Interviewer: The target is a CtsR family transcriptional regulator from a Bacillota bacterium.

Target sequence: MGSLSDYIESYLKLLLDNGPHDCVEVQRRELAERFRCAPSQINYVLSTRFTVERGYVVETRRGGGGYIRIYRLDEEPETSGIHMVYESVGDAIDRKAAEDLVARLVDMGVLDERDAACVRAAVFDQEDTEAPELERIIRARVLRAILMLMLTQPPTA

Starting binder: SEPREIYINIVLEDLFNEVESLVEDYLAEKAKTIDPDDLDDLASDLQDYLDVLKENLEAFGEYMINQ

The two are predicted to dock like this:
Amino acid sequence: MGSLSDYIESYLKLLLDNGPHDCVEVQRRELAERFRCAPSQINYVLSTRFTVERGYVVETRRGGGGYIRIYRLDEEPETSGIHMVYESVGDAIDRKAAEDLVARLVDMGVLDERDAACVRAAVFDQEDTEAPELERIIRARVLRAILMLMLTQPPTA
Amino acid sequence: SEPREIYINIVLEDLFNEVESLVEDYLAEKAKTIDPDDLDDLASDLQDYLDVLKENLEAFGEYMINQ
Repeated sequence: MGSLSDYIESYLKLLLDNGPHDCVEVQRRELAERFRCAPSQINYVLSTRFTVERGYVVETRRGGGGYIRIYRLDEEPETSGIHMVYESVGDAIDRKAAEDLVARLVDMGVLDERDAACVRAAVFDQEDTEAPELERIIRARVLRAILMLMLTQPPTA
Repeated sequence: SEPREIYINIVLEDLFNEVESLVEDYLAEKAKTIDPDDLDDLASDLQDYLDVLKENLEAFGEYMINQ
């Protein structure tokens, strides 16, 4: 079962993975409010999980409720499932390609059948619109986010 | 666990907000070239899409929380 610190760490790493410059900026107070924790818990996570030895630099502009900027200096090793998601999904994806990706993840044992059914329901159970270009972009964003959520669960203690 | 539930909800909220922004940007761009009545129809179509997507993401979140 993951700790609150583990989930905060996972969230910040997801933001870094999705952002363009290996950099993320968040407000400490807002982050603490969203995770329903004290700002000191955020400080603890930053000081223990986002260190130079782990490949991160953290800037804080003000004490207390100021914003935080996190830089990733080096890439962390990726799991094969996460790497595959980034390579396969891209910025836009056709329905068929997305369906094939989900099927491949089941075949590889990365997702079980229940997981896959839930992914398919979230990604594919919308009616087509008059905006197929936009749908391809939204599909990629939704698929990436929900697969990353499934594949980056903090380990249990 | 409560921390895991909070995390899942935050990630899905961020995702939906991102998708809403993509729809808004798309409609703003289309407003430059299409008739206002056609824009209203497209906006309604995309809002229905967002409503269904929101429901589907909420169901996915419940699945993840209850694993």

All structures and binding effects here are computed estimates that only experiments could confirm.

True or false: valine in place of the binder's Leu53, with serine in place of Asn56, weakens binding.

Designer: False; predicted binding barely shifts, and the parent, our best design so far, stays. The shorter valine keeps the target's Gln126 but loses Val142. Serine trades hydrogen bonds to the target's Ala121 and Asp125 backbone for contact with Ala122.

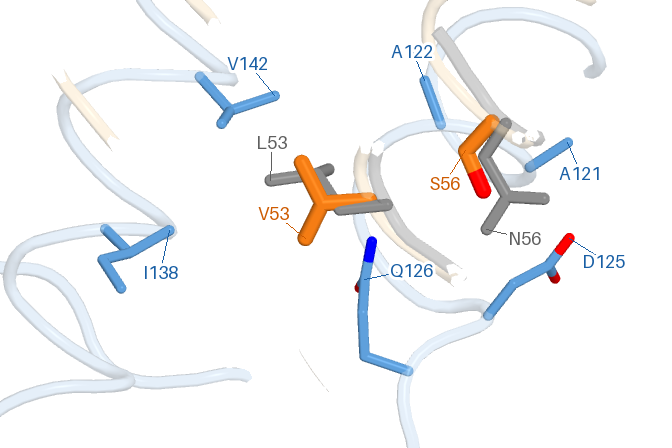
Ser56 and Val53 near Ala121, Ala122, Asp125, Gln126 and Val142, with old side chains gray, new ones orange and target residues blue. In every panel, a dashed line is a polar contact in that particular model; some don't hold up in repeat predictions, and the text doesn't count them.

Interviewer: How would tryptophan in place of Pro3, with asparagine in place of Leu46, change the interaction?

Designer: It likely wouldn't. Tryptophan adds the target's Ser3 to proline's contacts with Leu4 and Tyr7, while polar asparagine only grazes the target's Thr129 and Leu134, where leucine rests. Gain and loss may cancel. Neither edit is kept.

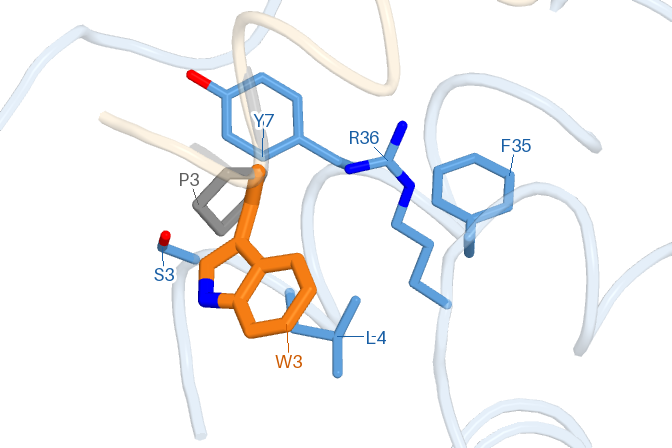
Tryptophan in place of Pro3, near the target's Ser3, Leu4 and Tyr7.

Interviewer: Would it bind better or worse with proline in place of Leu15 and phenylalanine in place of Leu22?

Designer: Neither; it should be similar, so the parent stays. Proline keeps the target's Arg141 and Ala145 but loses Val142, and phenylalanine reaches Arg141 as well as Ile137. Proline usually strains a helix, and the contacts don't explain its being tolerated here.

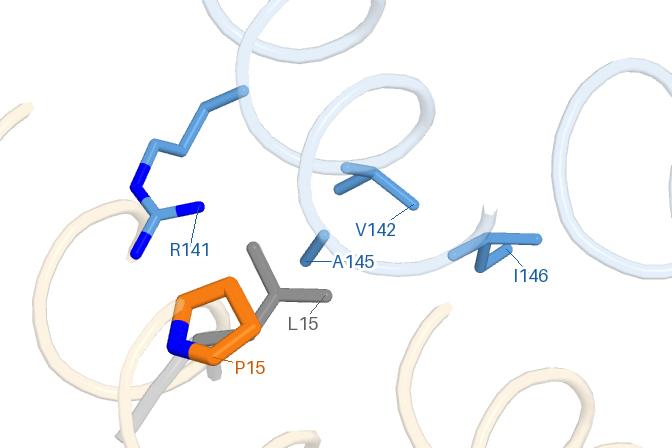
Proline in place of Leu15, near the target's Arg141, Val142 and Ala145.

Interviewer: True or false: phenylalanine in place of both Leu53 and Leu57 weakens binding.

Designer: False; the prediction hardly moves, and both leucines stay. Phe53 adds the target's Ile138, and Phe57 settles against Val142, which Leu57 only brushes. But the binder's Asn56 and Tyr63 each lose a hydrogen bond to the target's backbone, perhaps offsetting the extra packing.

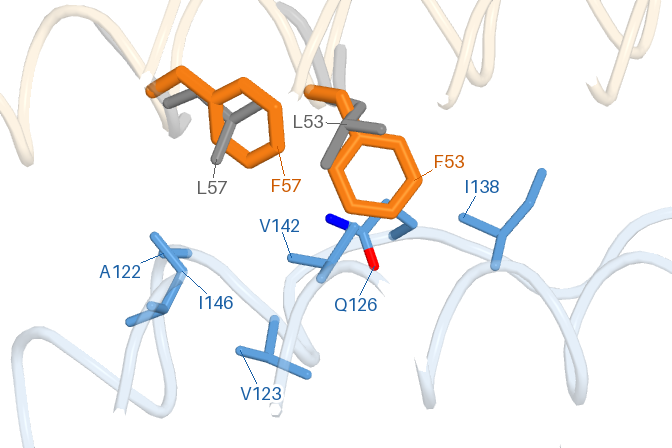
Phe53 and Phe57 near the target's Gln126, Ile138 and Val142.

Interviewer: What would tyrosine in place of Ser1 and isoleucine in place of Val23 do?

Designer: Probably little, so neither is kept. Position 1 leaves the target's Met1 and hydrogen-bonds to Arg36, but the binder's Glu2 loses its salt bridge to that arginine. Isoleucine makes firmer contact with the target's Ile138, without an apparent net benefit.

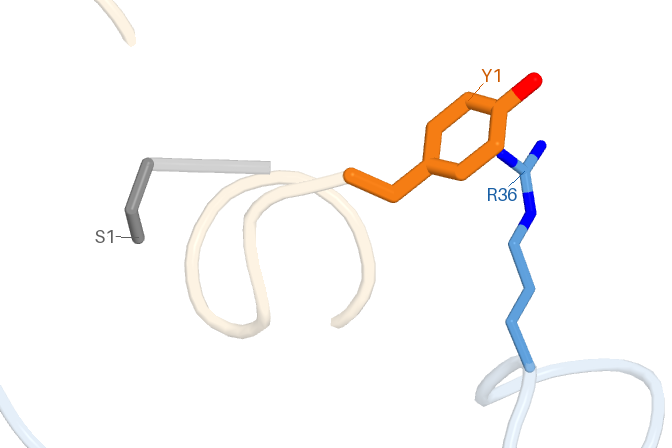
Tyrosine in place of Ser1, beside the target's Arg36.

Interviewer: Better or worse with isoleucine in place of Leu12 and alanine in place of Val52?

Designer: Better, by prediction, and this becomes the parent. The contacts don't explain it well: Ile12 loosens against the target's Leu149, and Ala52 against Gln126. The binder's Phe60 does gain the target's Val119, so the helices may seat differently, but neither edit can take the credit alone.

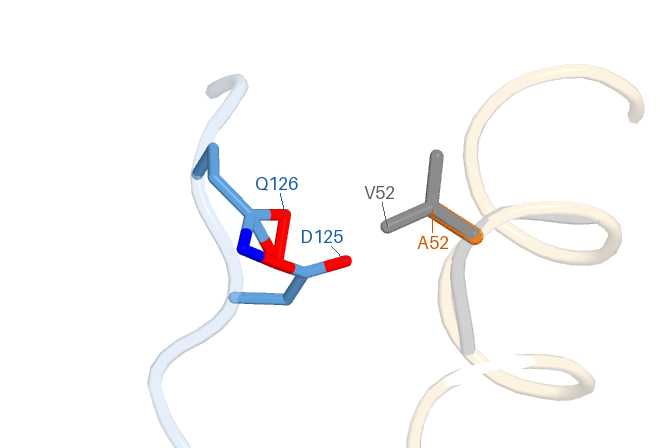
Alanine in place of Val52, near the target's Asp125 and Gln126.

Interviewer: True or false: threonine in place of the binder's Tyr7, with arginine in place of Asn9, weakens binding.

Designer: False; it is predicted to bind more strongly, and both edits carry forward. The tyrosine lies against the target's Tyr7, Ser10, Tyr11, Phe35 and Leu149, whereas threonine touches Gln153. The binder's Glu2 and Pro3 also let go of the target's N-terminal region, while its Arg4 gains hydrogen bonds to the backbone of the target's Gln153 and Pro154. Position 9 has no steady contact either way. I infer that a small residue at 7 lets this end of the helix favor the target's C-terminal tail.

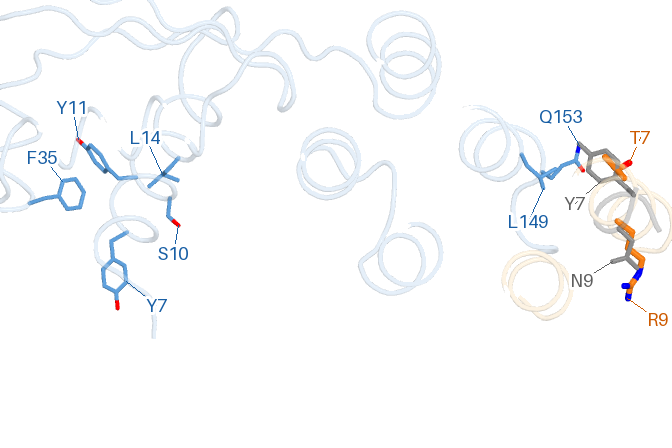
Thr7 and Arg9, with the target's Tyr7, Tyr11, Phe35, Leu149 and Gln153.

Interviewer: How would leucine in place of Ile12 and alanine in place of Glu18 change things?

Designer: They likely wouldn't, and the parent stays. In this parent's model, Ile12 rests on the target's Leu149, and leucine does likewise. Alanine gives up the salt bridge to the target's Arg141, which may matter little if it is exposed to water.

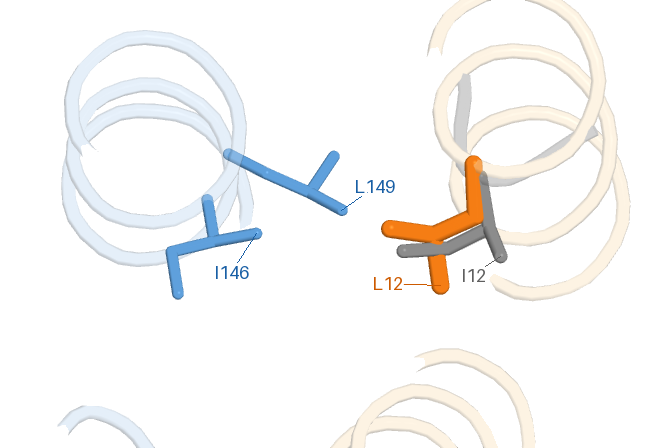
Leucine in place of Ile12, near the target's Ile146 and Leu149.

Interviewer: Better or worse with serine in place of Glu18 and tyrosine in place of Leu57?

Designer: Worse, the prediction says, so both are dropped. Serine replaces the salt bridge to the target's Arg141 with a hydrogen bond. Tyrosine presses on the target's Val142, while the binder's Leu53 loses Val142, Ile12 loses Leu149 and Phe60 loses Val119. Since alanine at 18 and phenylalanine at 57 are tolerated, I suspect tyrosine's hydroxyl suits this hydrophobic spot poorly, though the step doesn't isolate it.

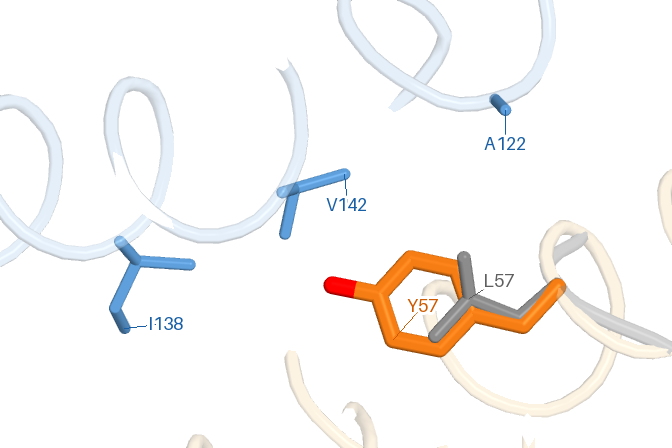
Tyrosine in place of Leu57, near the target's Ala122, Ile138 and Val142.

Interviewer: True or false: proline in place of Leu53, with tyrosine in place of Asn56, weakens binding.

Designer: True, in the model, and the parent stays. Proline loses the target's Val142, and tyrosine swaps the hydrogen bond to Asp125's backbone for packing on Ala122 and Asp125. Valine and serine shed those same contacts at no evident cost, so a proline within the second helix or tyrosine's bulk seems a likelier cause.

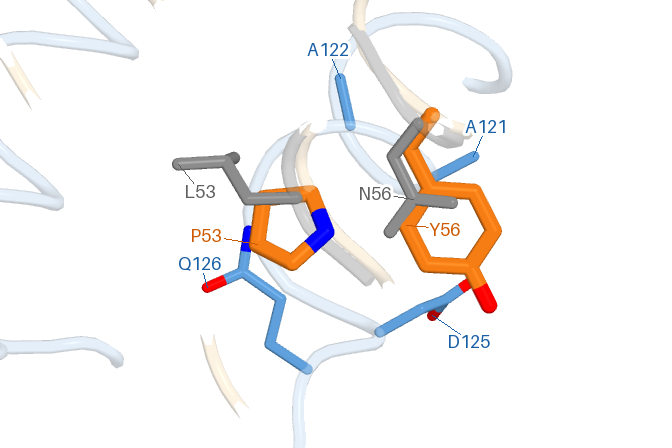
Tyr56 and Pro53 near the target's Ala122, Asp125 and Gln126.

Interviewer: What would isoleucine in place of Arg9 and glutamate in place of Asp45 do?

Designer: Likely nothing much, so they are set aside. Position 9 still has no lasting target contact. Glutamate keeps aspartate's contact with the target's Thr129 and its hydrogen bond to Glu130's backbone. It also packs on Glu130, but brings like charges close, which may cancel any gain.

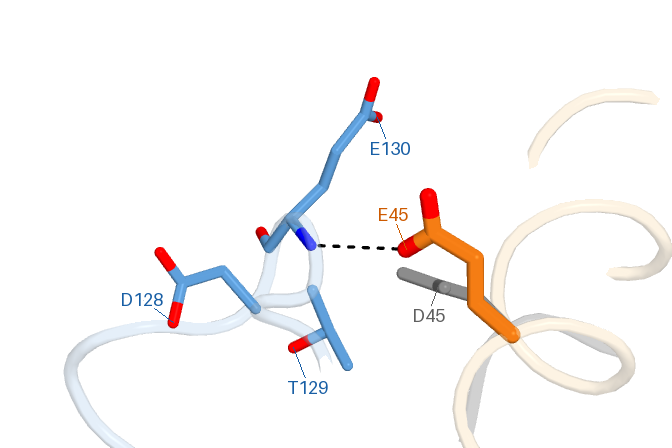
Glutamate in place of Asp45, near the target's Thr129 and Glu130.

Interviewer: Better or worse with phenylalanine in place of Thr7 and proline in place of Val19?

Designer: Far worse, by prediction, and neither is kept. The ring returns to the target's patch around Tyr7, Tyr11 and Phe35, and the binder's Arg4 loses its hold on the target's Gln153 and Pro154. That fits the idea that an aromatic at 7 favors a poorer arrangement. Pro19 still touches the target's Ile138, as valine does, but it could distort the first helix and share the blame.

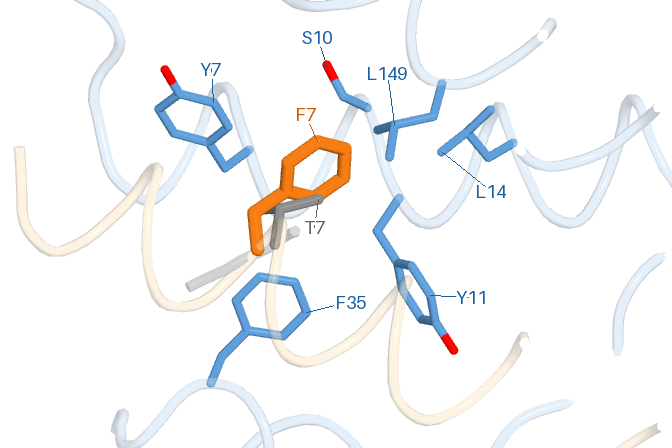
Phenylalanine in place of Thr7, near the target's Tyr7, Tyr11, Phe35 and Leu149.

Interviewer: True or false: alanine in place of Glu18, with glutamate in place of Asp40, weakens binding.

Designer: False; computed binding is about level, and the parent stays. Neither acid at 40 steadily touches the target, so this is a cleaner test of the salt bridge to the target's Arg141. Again it looks dispensable.

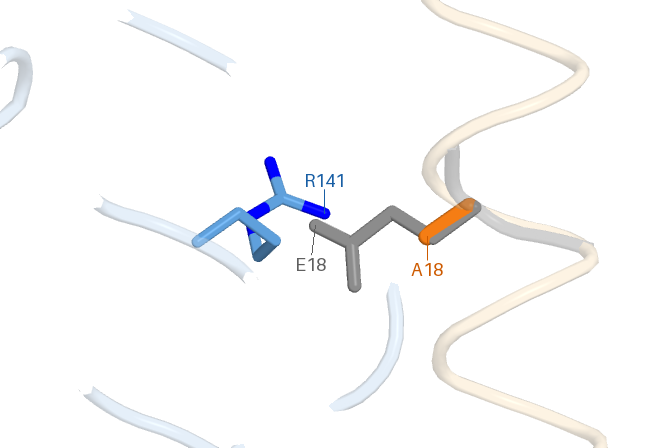
Alanine in place of Glu18, beside the target's Arg141.

Interviewer: How would serine in place of Thr7 and phenylalanine in place of Tyr49 change the interaction?

Designer: They likely wouldn't, so we keep the parent. Serine only skims the target's Gln153, suggesting that smallness at 7 matters more than threonine's own contact. Phenylalanine keeps the target's Gln126, Thr129 and Ile138, so tyrosine's hydroxyl appears unnecessary.

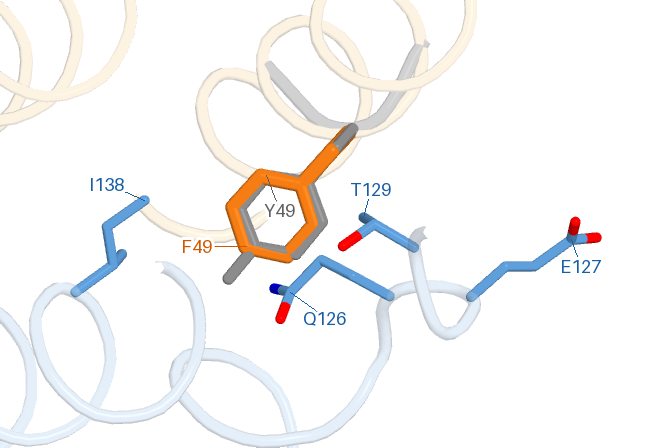
Phenylalanine in place of Tyr49, near the target's Gln126, Thr129 and Ile138.

Interviewer: Better or worse with tryptophan in place of Tyr26 and asparagine in place of Asp45?

Designer: Neither; it should be similar, and the parent stands. Tryptophan covers the target's Ala131 and Leu134 but loses Glu133. Asparagine keeps the hydrogen bond to the target's Glu130 backbone, a bond that needs no charge.

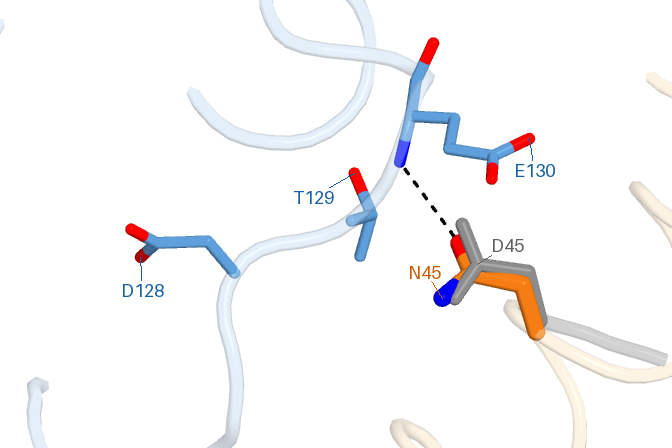
Asparagine in place of Asp45, near the target's Thr129 and Glu130.

Interviewer: True or false: tyrosine in place of Leu22, with glutamine in place of Asp45, weakens binding.

Designer: False; predicted binding changes little, so neither carries forward. Tyrosine adds the target's Arg141 to leucine's contact with Ile137. Glutamine keeps the backbone bond to the target's Glu130 and adds one to its side chain. More contacts need not mean a better design.

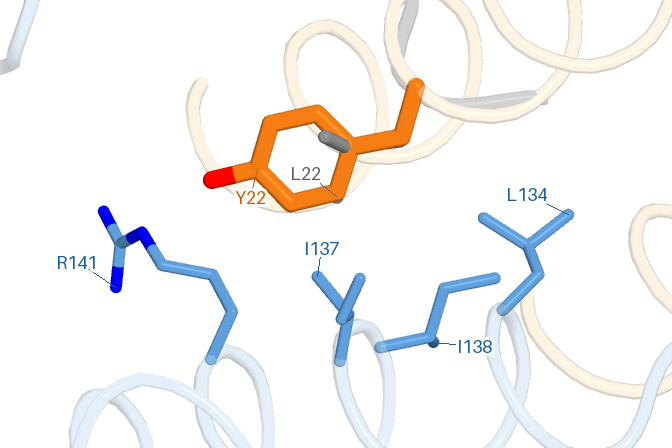
Tyrosine in place of Leu22, near the target's Ile137 and Arg141.

Interviewer: What would serine in place of Asp45 and leucine in place of Tyr49 do?

Designer: Probably little, and the parent stays. Serine loses the bond to the target's Glu130, and leucine keeps Thr129 but loses Gln126 and Ile138. The contacts don't explain this tolerance, though this end of the interface may simply contribute little.

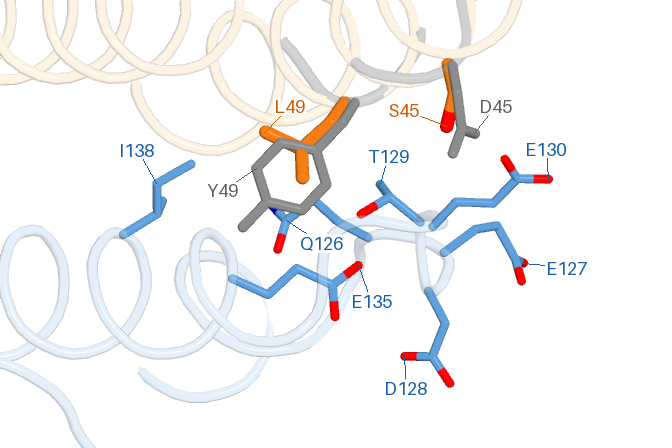
Leu49 and Ser45 near the target's Gln126, Thr129, Glu130 and Ile138.

Interviewer: Better or worse with lysine in place of both Arg9 and Glu20?

Designer: Neither; it should bind similarly, and the edits aren't kept. Old or new, these side chains make no steady contact with the target, which probably explains why even a charge reversal passes unnoticed.

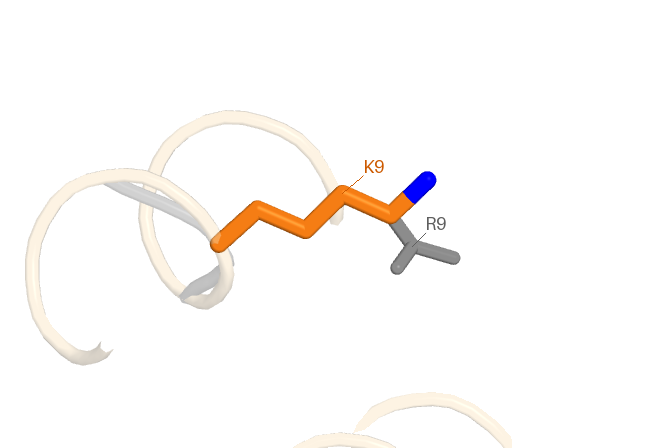
Lysine in place of Arg9, with no target residue close enough to be drawn.

Interviewer: Which design comes out best overall?

Designer: The parent carrying Thr7, Arg9, Ile12 and Ala52. It is predicted to be far better than the start, with a confidently modelled interface.

Final binder: SEPREITIRIVIEDLFNEVESLVEDYLAEKAKTIDPDDLDDLASDLQDYLDALKENLEAFGEYMINQ

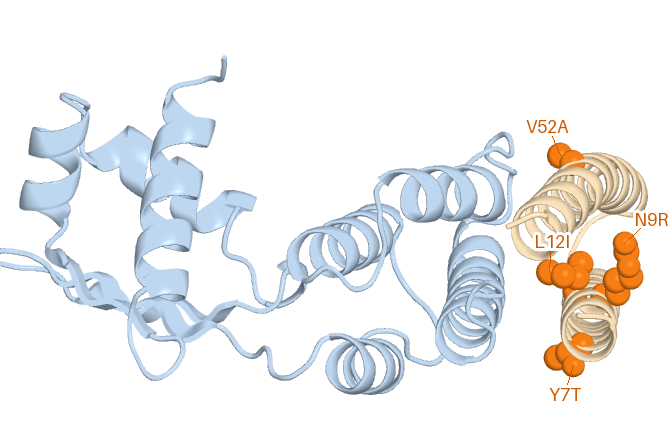
The final complex, with the target pale blue, the binder pale orange and side chains that differ from the start as orange spheres.

Interviewer: So what does this target want from a binder?

Designer: The predictions favor hydrophobic side chains against its C-terminal helices. The binder's Ile8, Val11, Ile12 and Met64 gather around the target's Leu149, while Leu15 and Leu53 cover Val142. The binder's aromatic Phe60 spans the target's Cys118, Val119, Ala122, Ile146 and Met150, and Tyr63 hydrogen-bonds to Asp115. Positions 8, 11, 60, 63 and 64 are never edited, so their importance is inferred from contacts alone.

The predictions also favor threonine or serine at binder position 7, with Arg4 bonding to the target's tail. Alanine at 52 comes with an improvement, though it is never tested alone. Binder positions 9, 18, 22, 26, 45 and 49 tolerate the alternatives tried, apart from serine at 18 in one poorer pair.

They disfavor an aromatic at 7 and, less certainly because the edits come paired, proline at 19 or 53 and tyrosine at 56 or 57.